# Reading a Nanobody Interface on HDDC2

One tyrosine gives this site its character: a broad aromatic ring near the end of a helix, with mostly apolar neighbours on one side and polar loops on the other. It belongs to the target, human 5'-deoxynucleotidase HDDC2. The binder is a nanobody, which meets the target mainly through its three variable loops, CDR1, CDR2 and CDR3.

Target sequence: MASVSSATFSGHGARSLLQFLRLVGQLKRVPRTGWVYRNVQRPESVSDHMYRMAVMAMVIKDDRLNKDRCVRLALVHDMAECIVGDIAPADNIPKEEKHRREEEAMKQITQLLPEDLRKELYELWEEYETQSSAEAKFVKQLDQCEMILQASEYEDLEHKPGRLQDFYDSTAGKFNHPEIVQLVSELEAERSTNIAAAASEPHS

Starting binder: EVQLVESGGGLVQAGESLRLSCAASGSTSFISIMGWYRQPPGKQREGVAAINIGDNTVYAESVKGRFAISKANAKNTVYLQMNSLRPEDTAVYYCKVYKDRDQYWGQGTQVTVSS

The predicted pose of the binder on its target:
Amino acid sequence: MASVSSATFSGHGARSLLQFLRLVGQLKRVPRTGWVYRNVQRPESVSDHMYRMAVMAMVIKDDRLNKDRCVRLALVHDMAECIVGDIAPADNIPKEEKHRREEEAMKQITQLLPEDLRKELYELWEEYETQSSAEAKFVKQLDQCEMILQASEYEDLEHKPGRLQDFYDSTAGKFNHPEIVQLVSELEAERSTNIAAAASEPHS
Amino acid sequence: EVQLVESGGGLVQAGESLRLSCAASGSTSFISIMGWYRQPPGKQREGVAAINIGDNTVYAESVKGRFAISKANAKNTVYLQMNSLRPEDTAVYYCKVYKDRDQYWGQGTQVTVSS
Repeated sequence: MASVSSATFSGHGARSLLQFLRLVGQLKRVPRTGWVYRNVQRPESVSDHMYRMAVMAMVIKDDRLNKDRCVRLALVHDMAECIVGDIAPADNIPKEEKHRREEEAMKQITQLLPEDLRKELYELWEEYETQSSAEAKFVKQLDQCEMILQASEYEDLEHKPGRLQDFYDSTAGKFNHPEIVQLVSELEAERSTNIAAAASEPHS
Repeated sequence: EVQLVESGGGLVQAGESLRLSCAASGSTSFISIMGWYRQPPGKQREGVAAINIGDNTVYAESVKGRFAISKANAKNTVYLQMNSLRPEDTAVYYCKVYKDRDQYWGQGTQVTVSS
């Protein structure tokens, strides 16, 4: 028997929704681990990253993709991190164990919602995790593009051009969507100019 | 504001162990990452180990297999178990926590490993 509790967000339903919102709100306090390991002074939160990915999904044109789906994928894909934290490649957690922890977390988070929303959010997470749709593959490229955009902003803020080159290197060969390729090309051109300008500064 | 106090440093012989502690006090809500850094004599401060809210850990390559980081959330305390110490582990060890959007450092504790 499917439980439909959308009409019952009052009382106990509202309590569960509030608990859900508090859990997801923890994403505002989970820093992106890659920046922490590189001693970025004020690293962004996971939610900051997800927000800009969602904005990018709204404004980067591709009429062949479901834009609303891409936005929702961006907003859901890292929700598990409110429980498990941002597991970076440097953490040396096996891929299967990372997946298991995140799946358990997603079940814990979504069980606070009515069944239809529970299924919807879990399926969005799973779609991203398995890269099973064109939308999920597009959003993965947004994830990587947002990361290098953020890296350039940290370099500018800290006045250390090129300091975060390893993040750029990690995206080599991973962009193939034409609009994202154009955006990354413009970002890299601007960054190269900043690096070149810093290399030519007078001593004193 | 959060205040961090490291303890557990000292002088030991190579091959021995030490356990460092760092207690956080003050406004300690929303601590998301706790970690250890060290500054060897005449060198720059370098990362040693970190642990996040999900108990995921990371280690510098030079200490993997010898050091273990852990935490006690109820005490807002992070620990560094340092086994099989070597003279090159000699340094001032600093605790660092990440709270909300800010980073906070302890004053440091000296670890000296004699050969």

Numbering runs sequentially along each chain. The tyrosine is target Tyr37; the binder has a Tyr37 of its own, so watch whose residue is meant. At the start, binder Ala50 touches target Tyr37, while binder Asn56 reaches target Val84, Ile87 and Arg101.

Every effect below rests on how a structure prediction model judges the interface, so structures and outcomes alike are computed, not measured. Whether any of these designs really binds is unknown. Each step is compared with the best design so far.

## CDR2, around target Tyr37 and Arg101

What does Ala50Leu/Asn56Phe do to the predicted strength of the complex? It strengthens it, by a large margin, and both changes are carried forward. Ala50 touches only target Tyr37; Leu50 covers Val36 as well. Asn56 hydrogen-bonds to Arg101 and the backbone of Val84 and rests on Ile87, whereas Phe56 gives up those bonds to lie against Val84, Ile87, Ile93 and Arg101. A likely reason is that larger apolar side chains suit this largely apolar patch. The changes arrive together, so neither can yet take the credit.

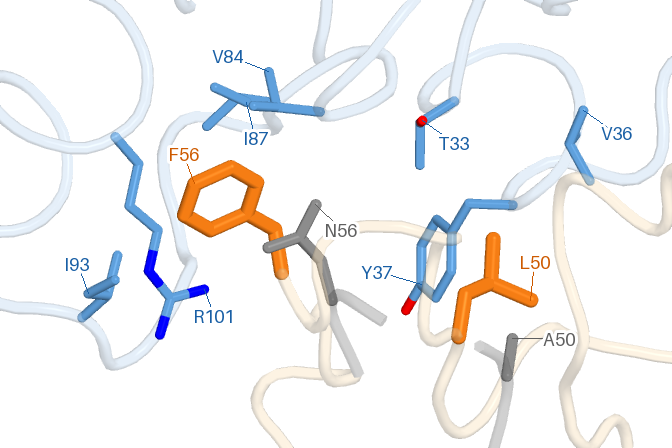
Close-up of Ala50Leu/Asn56Phe, with the old side chains in gray, the new ones in orange and target residues, including Val36, Tyr37, Val84, Ile87 and Arg101, in blue. In every panel, a dashed line is a polar contact in that particular model; some don't hold up in repeat predictions, and the text doesn't count them.

Imagine a version of this binder that differs from the best design so far only by Phe56Lys. How would its predicted affinity compare? Far lower, so Phe56 stays. Lys56 still rests on target Ile87 and Ile93, but it loses Val84 and brings a positive charge close to Arg101, which is also positive. Repulsion between like charges is a reasonable inference for the loss.

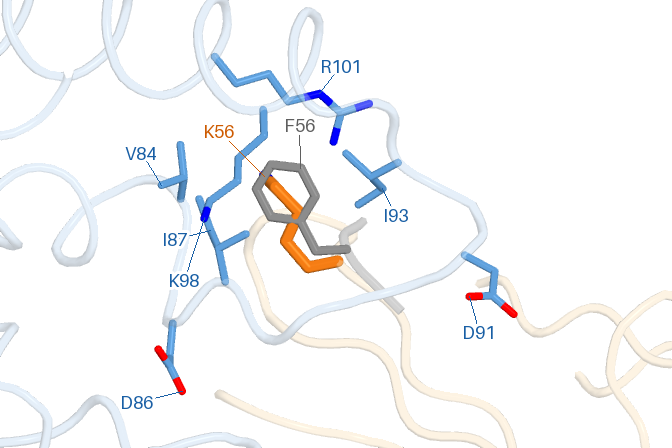
Close-up of Phe56Lys, with target Val84, Ile87, Ile93 and Arg101 among the residues drawn.

Would the binder be expected to bind better or worse after Tyr59Gly? Better, plainly so, and Gly59 joins the best design so far. Yet Tyr59, at the far end of CDR2, has only a glancing contact with target Tyr37, and Gly59 has much the same. The one gain is elsewhere: the side chain of binder Gln103 now hydrogen-bonds to the backbone of target Val40. These contacts do not really explain the improvement.

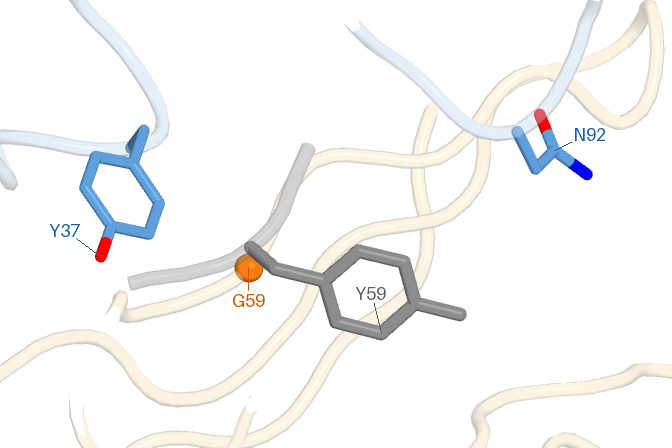
Close-up of Tyr59Gly, with target Tyr37 and Asn92 drawn.

Is the Asp55Leu variant predicted to bind the target less or more avidly than the best design so far? Much less avidly, and Asp55 is kept. The backbone of Asp55 hydrogen-bonds to target Asn92, and Leu55 has no lasting contact with the target. Neighbouring Thr57 loses its own backbone bond to Asn92 too. Since these bonds come from the backbone, the contacts show what is lost but not why a new side chain should cost it.

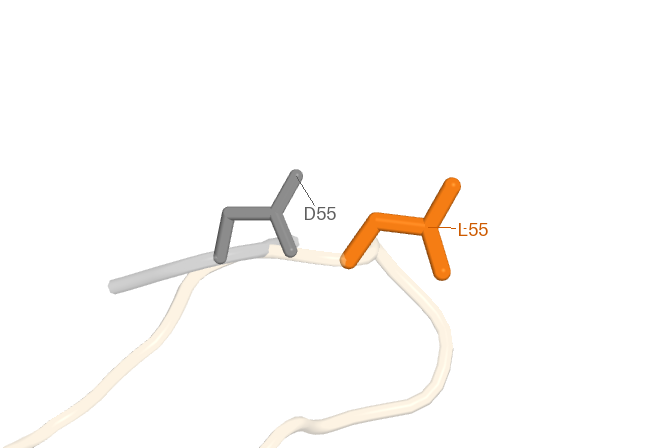
Close-up of Asp55Leu; no target residue is close enough to be drawn.

## CDR1 beside target Arg29, and CDR2 again

Rate Phe30Tyr on its predicted effect: helps, hurts, or neutral? Neutral, so the best design so far stays as it is. Phe30, in CDR1, lies against target Arg29, and Tyr30 does the same. The two side chains are both aromatic and close in size, which probably accounts for the similar result.

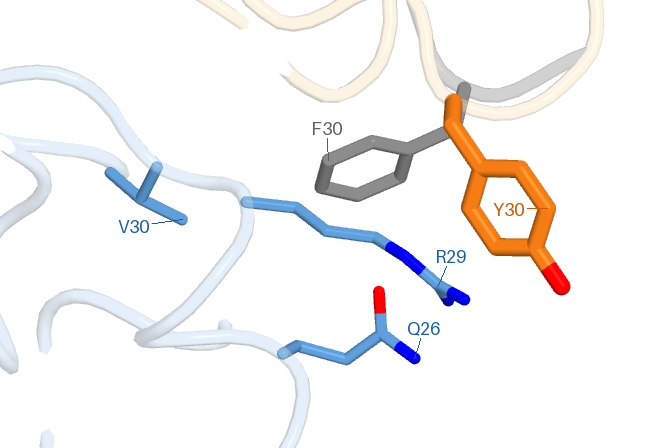
Close-up of Phe30Tyr, with target Gln26, Arg29 and Val30 drawn.

Does the Leu50Ala variant gain or lose predicted affinity for the target? It loses a great deal, and Leu50 remains. Leu50 covers target Val36 and Tyr37; Ala50 holds neither. Further off, binder Asn52 drops its hydrogen bond to the backbone of target Asp86, and binder Tyr37 no longer touches target Asn39. The inference is that alanine is too small to fill this spot. With Phe56 in place throughout, this step isolates the value of Leu50.

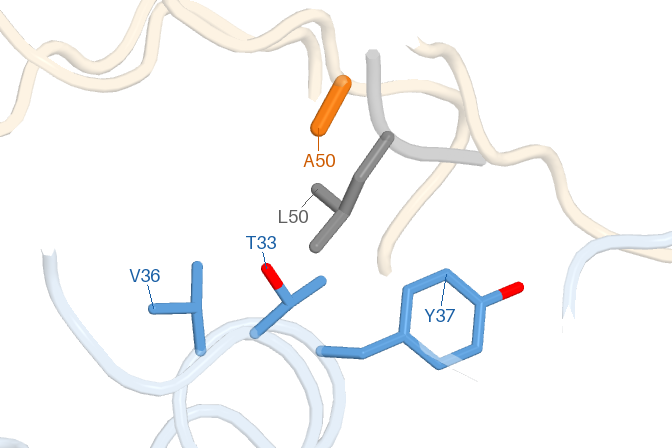
Close-up of Leu50Ala, with target Thr33, Val36 and Tyr37 drawn.

What does Phe56Asn do to the predicted strength of the complex? It weakens it, plainly though not drastically, and Phe56 stays. Asn56 recovers hydrogen bonds to target Arg101 and the backbone of Val84, and still touches Ile87 and Ile93. Against that, the backbone bonds from binder Asp55 and Thr57 to target Asn92 disappear. Presumably a small polar side chain covers the apolar surface less well than phenylalanine, and the new bonds do not make up for it.

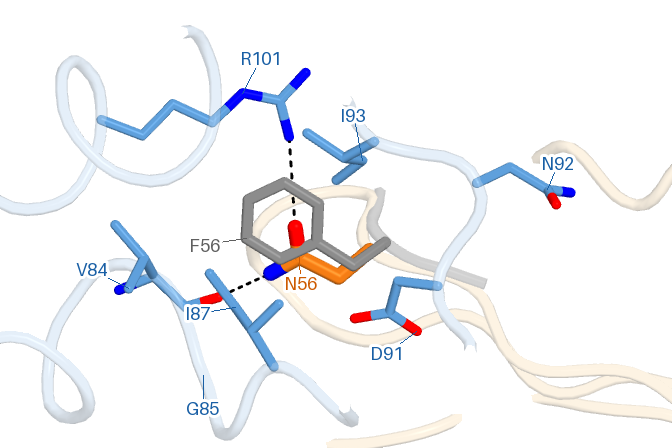
Close-up of Phe56Asn, with target Val84, Ile87, Asn92, Ile93 and Arg101 among the residues drawn.

## CDR3 along target Val40 and Gln41, and more of CDR2

Imagine a version that differs from the best design so far only by Gln103Met. How would its predicted affinity compare? Lower, by a clear margin, so Gln103 is retained. In CDR3, the Gln103 side chain hydrogen-bonds to the backbone of target Val40 and Gln41. Met103 merely grazes those residues and Pro43. The simplest inference is polarity: methionine's apolar side chain is a poor replacement for glutamine's hydrogen bonds.

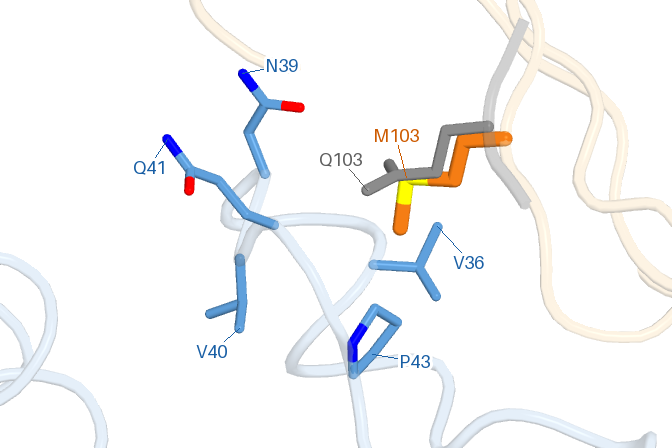
Close-up of Gln103Met, with target Val36, Asn39, Val40, Gln41 and Pro43 drawn.

Would the binder be expected to bind better or worse after Phe56Met? Worse, plainly, and Phe56 stays again. Met56 keeps target Ile87, Ile93 and Arg101 but loses Val84. Binder Ser32 gains a hydrogen bond to the backbone of target Arg29, while the Asp55 backbone bond to Asn92 goes. Methionine is apolar too, so the aromatic ring of phenylalanine may be what matters here.

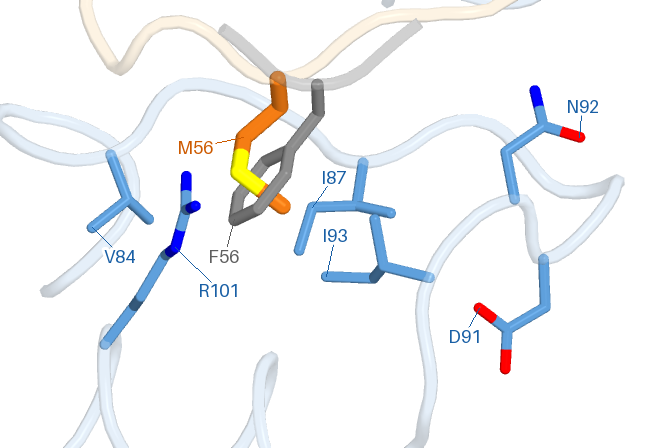
Close-up of Phe56Met, with target Val84, Ile87, Asn92, Ile93 and Arg101 among the residues drawn.

Is the Val58Tyr variant predicted to bind less or more avidly than the best design so far? Less avidly, by a clear margin, so Val58 is kept. Val58 makes only light contact with target Thr33, Tyr37, Ala88 and Asp91. Tyr58 sits more firmly against Tyr37, Ala88 and Ala90. More contact comes with a poorer prediction, and the contacts offer no explanation.

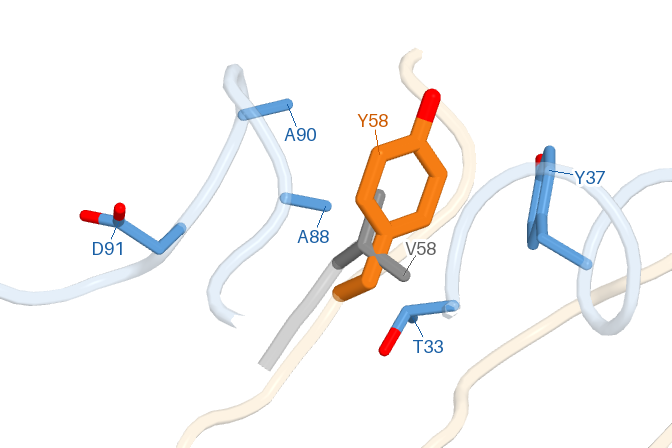
Close-up of Val58Tyr, with target Thr33, Tyr37, Ala88, Ala90 and Asp91 drawn.

## Pairs of changes across the loops

Rate Phe30Glu/Leu50Gln on its predicted effect: helps, hurts, or neutral? It hurts, badly, and neither change is kept. Before, Phe30 lies against target Arg29 and Leu50 against Val36 and Tyr37. The model gives no trustworthy placement for the variant, so its new contacts cannot be described. Polar glutamine is probably a poor match for the surface Leu50 covers, but the two changes cannot be separated.

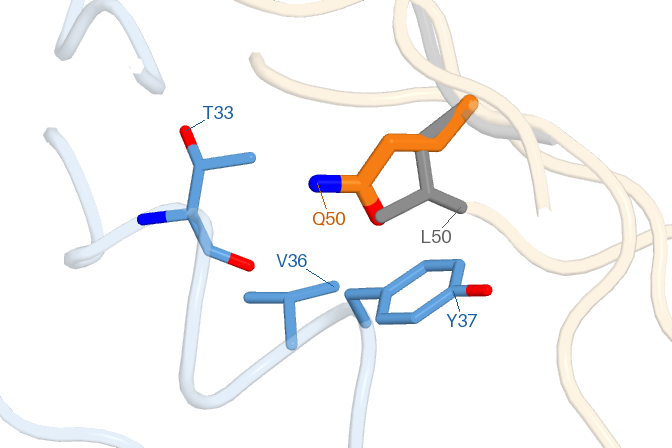
Close-up of Leu50Gln, the variant laid onto the earlier design's pose, with target Thr33, Val36 and Tyr37 drawn.

Does the Phe30Asn/Lys96Thr variant gain or lose predicted affinity? It loses a large amount, and the best design so far is unchanged. Asn30 still touches target Arg29. In CDR3, Lys96 hydrogen-bonds to target Asn39, and Thr96 has no lasting contact. Threonine may simply be too short to reach, though the shared result cannot be pinned on it.

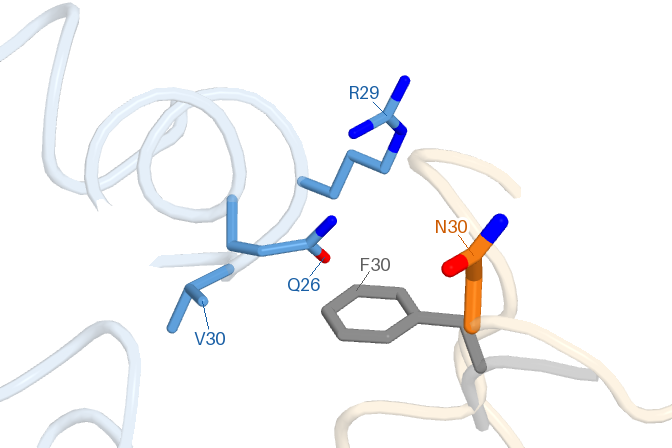
Close-up of Phe30Asn, with target Gln26, Arg29 and Val30 drawn.

What does Asn52His/Asp100Gln do to the predicted strength of the complex? It weakens it severely, so both original residues stay. The Asn52 side chain hydrogen-bonds to the backbone of target Asp86, and Asp100 lies against target Arg29. The variant's placement is too uncertain to read. Gln100 gives up a negative charge near a positive arginine, a plausible part of the loss, but the pair leaves the shares unknown.

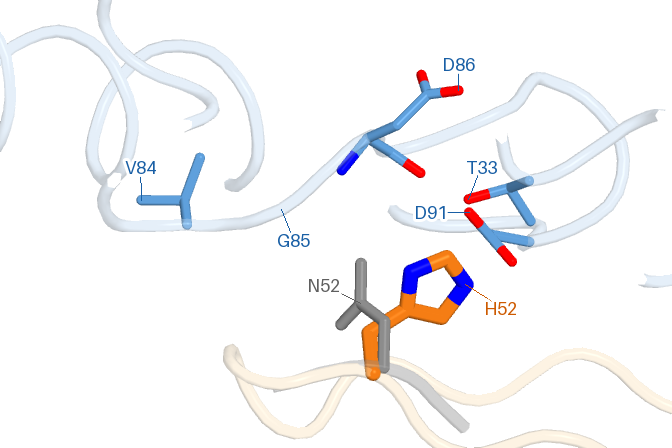
Close-up of Asn52His, with target Thr33, Val84, Gly85, Asp86 and Asp91 drawn.

## Positions 56 and 98

Imagine Phe56Lys once more, now in a design that carries Gly59. How would its predicted affinity compare with the best design so far? Far lower, as with Tyr59, and Phe56 remains. This time Lys56 has no lasting contact at all, and the backbone bonds from binder Gly54 to target Arg101 and from Asp55 to Asn92 are lost. A positive charge again seems ill suited to a place beside Arg101.

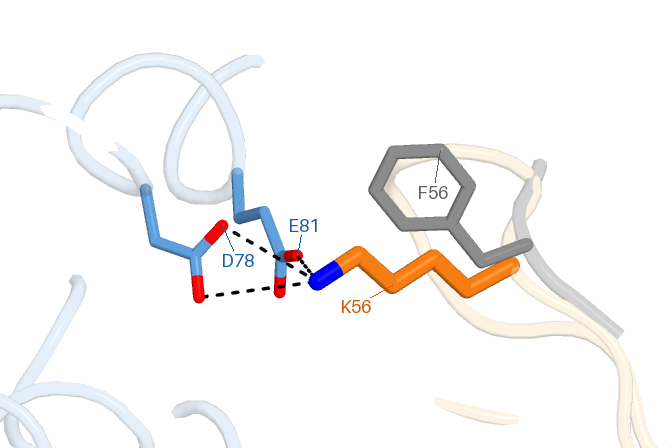
Close-up of Phe56Lys, the old binder laid onto the new pose, with target Asp78 and Glu81 drawn.

Would the binder be expected to bind better or worse after Tyr98Ala? Better, plainly, and Ala98 is carried forward. Tyr98, in CDR3, lies against target Pro31, Val36 and Pro43; Ala98 only brushes Pro31. Elsewhere, binder Tyr37 now meets target Tyr37, touching it and hydrogen-bonding to its backbone, and binder Arg101 reaches target Ser45. Perhaps the smaller side chain makes room for these neighbours.

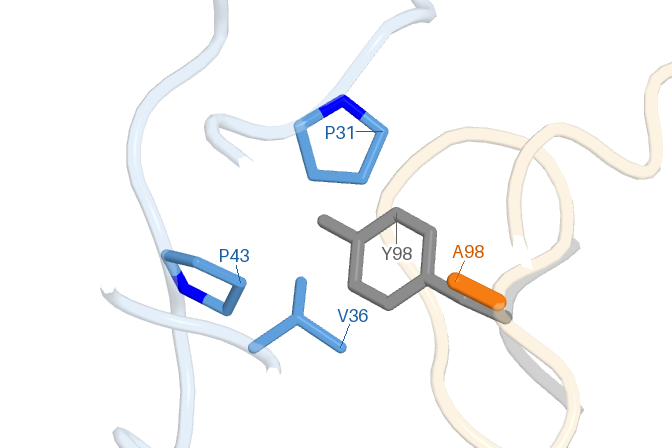
Close-up of Tyr98Ala, with target Pro31, Val36 and Pro43 drawn.

That was the last step. The overall best design carries Ala50Leu, Asn56Phe, Tyr59Gly and Tyr98Ala, and is predicted to bind far more strongly than the start.

Final binder: EVQLVESGGGLVQAGESLRLSCAASGSTSFISIMGWYRQPPGKQREGVALINIGDFTVGAESVKGRFAISKANAKNTVYLQMNSLRPEDTAVYYCKVAKDRDQYWGQGTQVTVSS

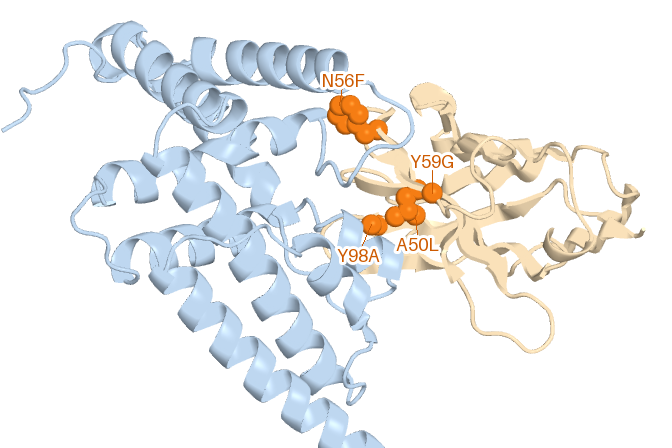
The whole final complex, target in pale blue and binder in pale orange, with the side chains that differ from the start shown as orange spheres.

## What this target wants from a binder

The predictions favor an apolar centre in CDR2. Position 50 wants leucine, large enough to cover target Val36 and Tyr37; alanine falls short. Position 56 wants phenylalanine over Val84, Ile87, Ile93 and Arg101: methionine and asparagine do worse, and lysine much worse.

Around that centre, more bulk is not always favored. Valine is preferred to tyrosine at 58, glycine to tyrosine at 59, and alanine to tyrosine at 98. Asp55 is best left alone, since leucine there costs backbone bonds to Asn92.

In CDR3, position 103 wants a side chain that can hydrogen-bond to the backbone of Val40 and Gln41, as glutamine does. In the final model, Lys96 bonds to Asn39, Asp100 pairs with the opposite charge of Arg29, and Asn52 in CDR2 bonds to the backbone of Val84 and Asp86. Keeping all three is prudent, but they were changed only in pairs, so their separate worth is unsettled. At position 30, phenylalanine and tyrosine serve equally well beside Arg29; glutamate and asparagine appear only in losing pairs.

Above all, avoid placing a positive charge beside target Arg101 or shrinking the side chain that covers target Tyr37.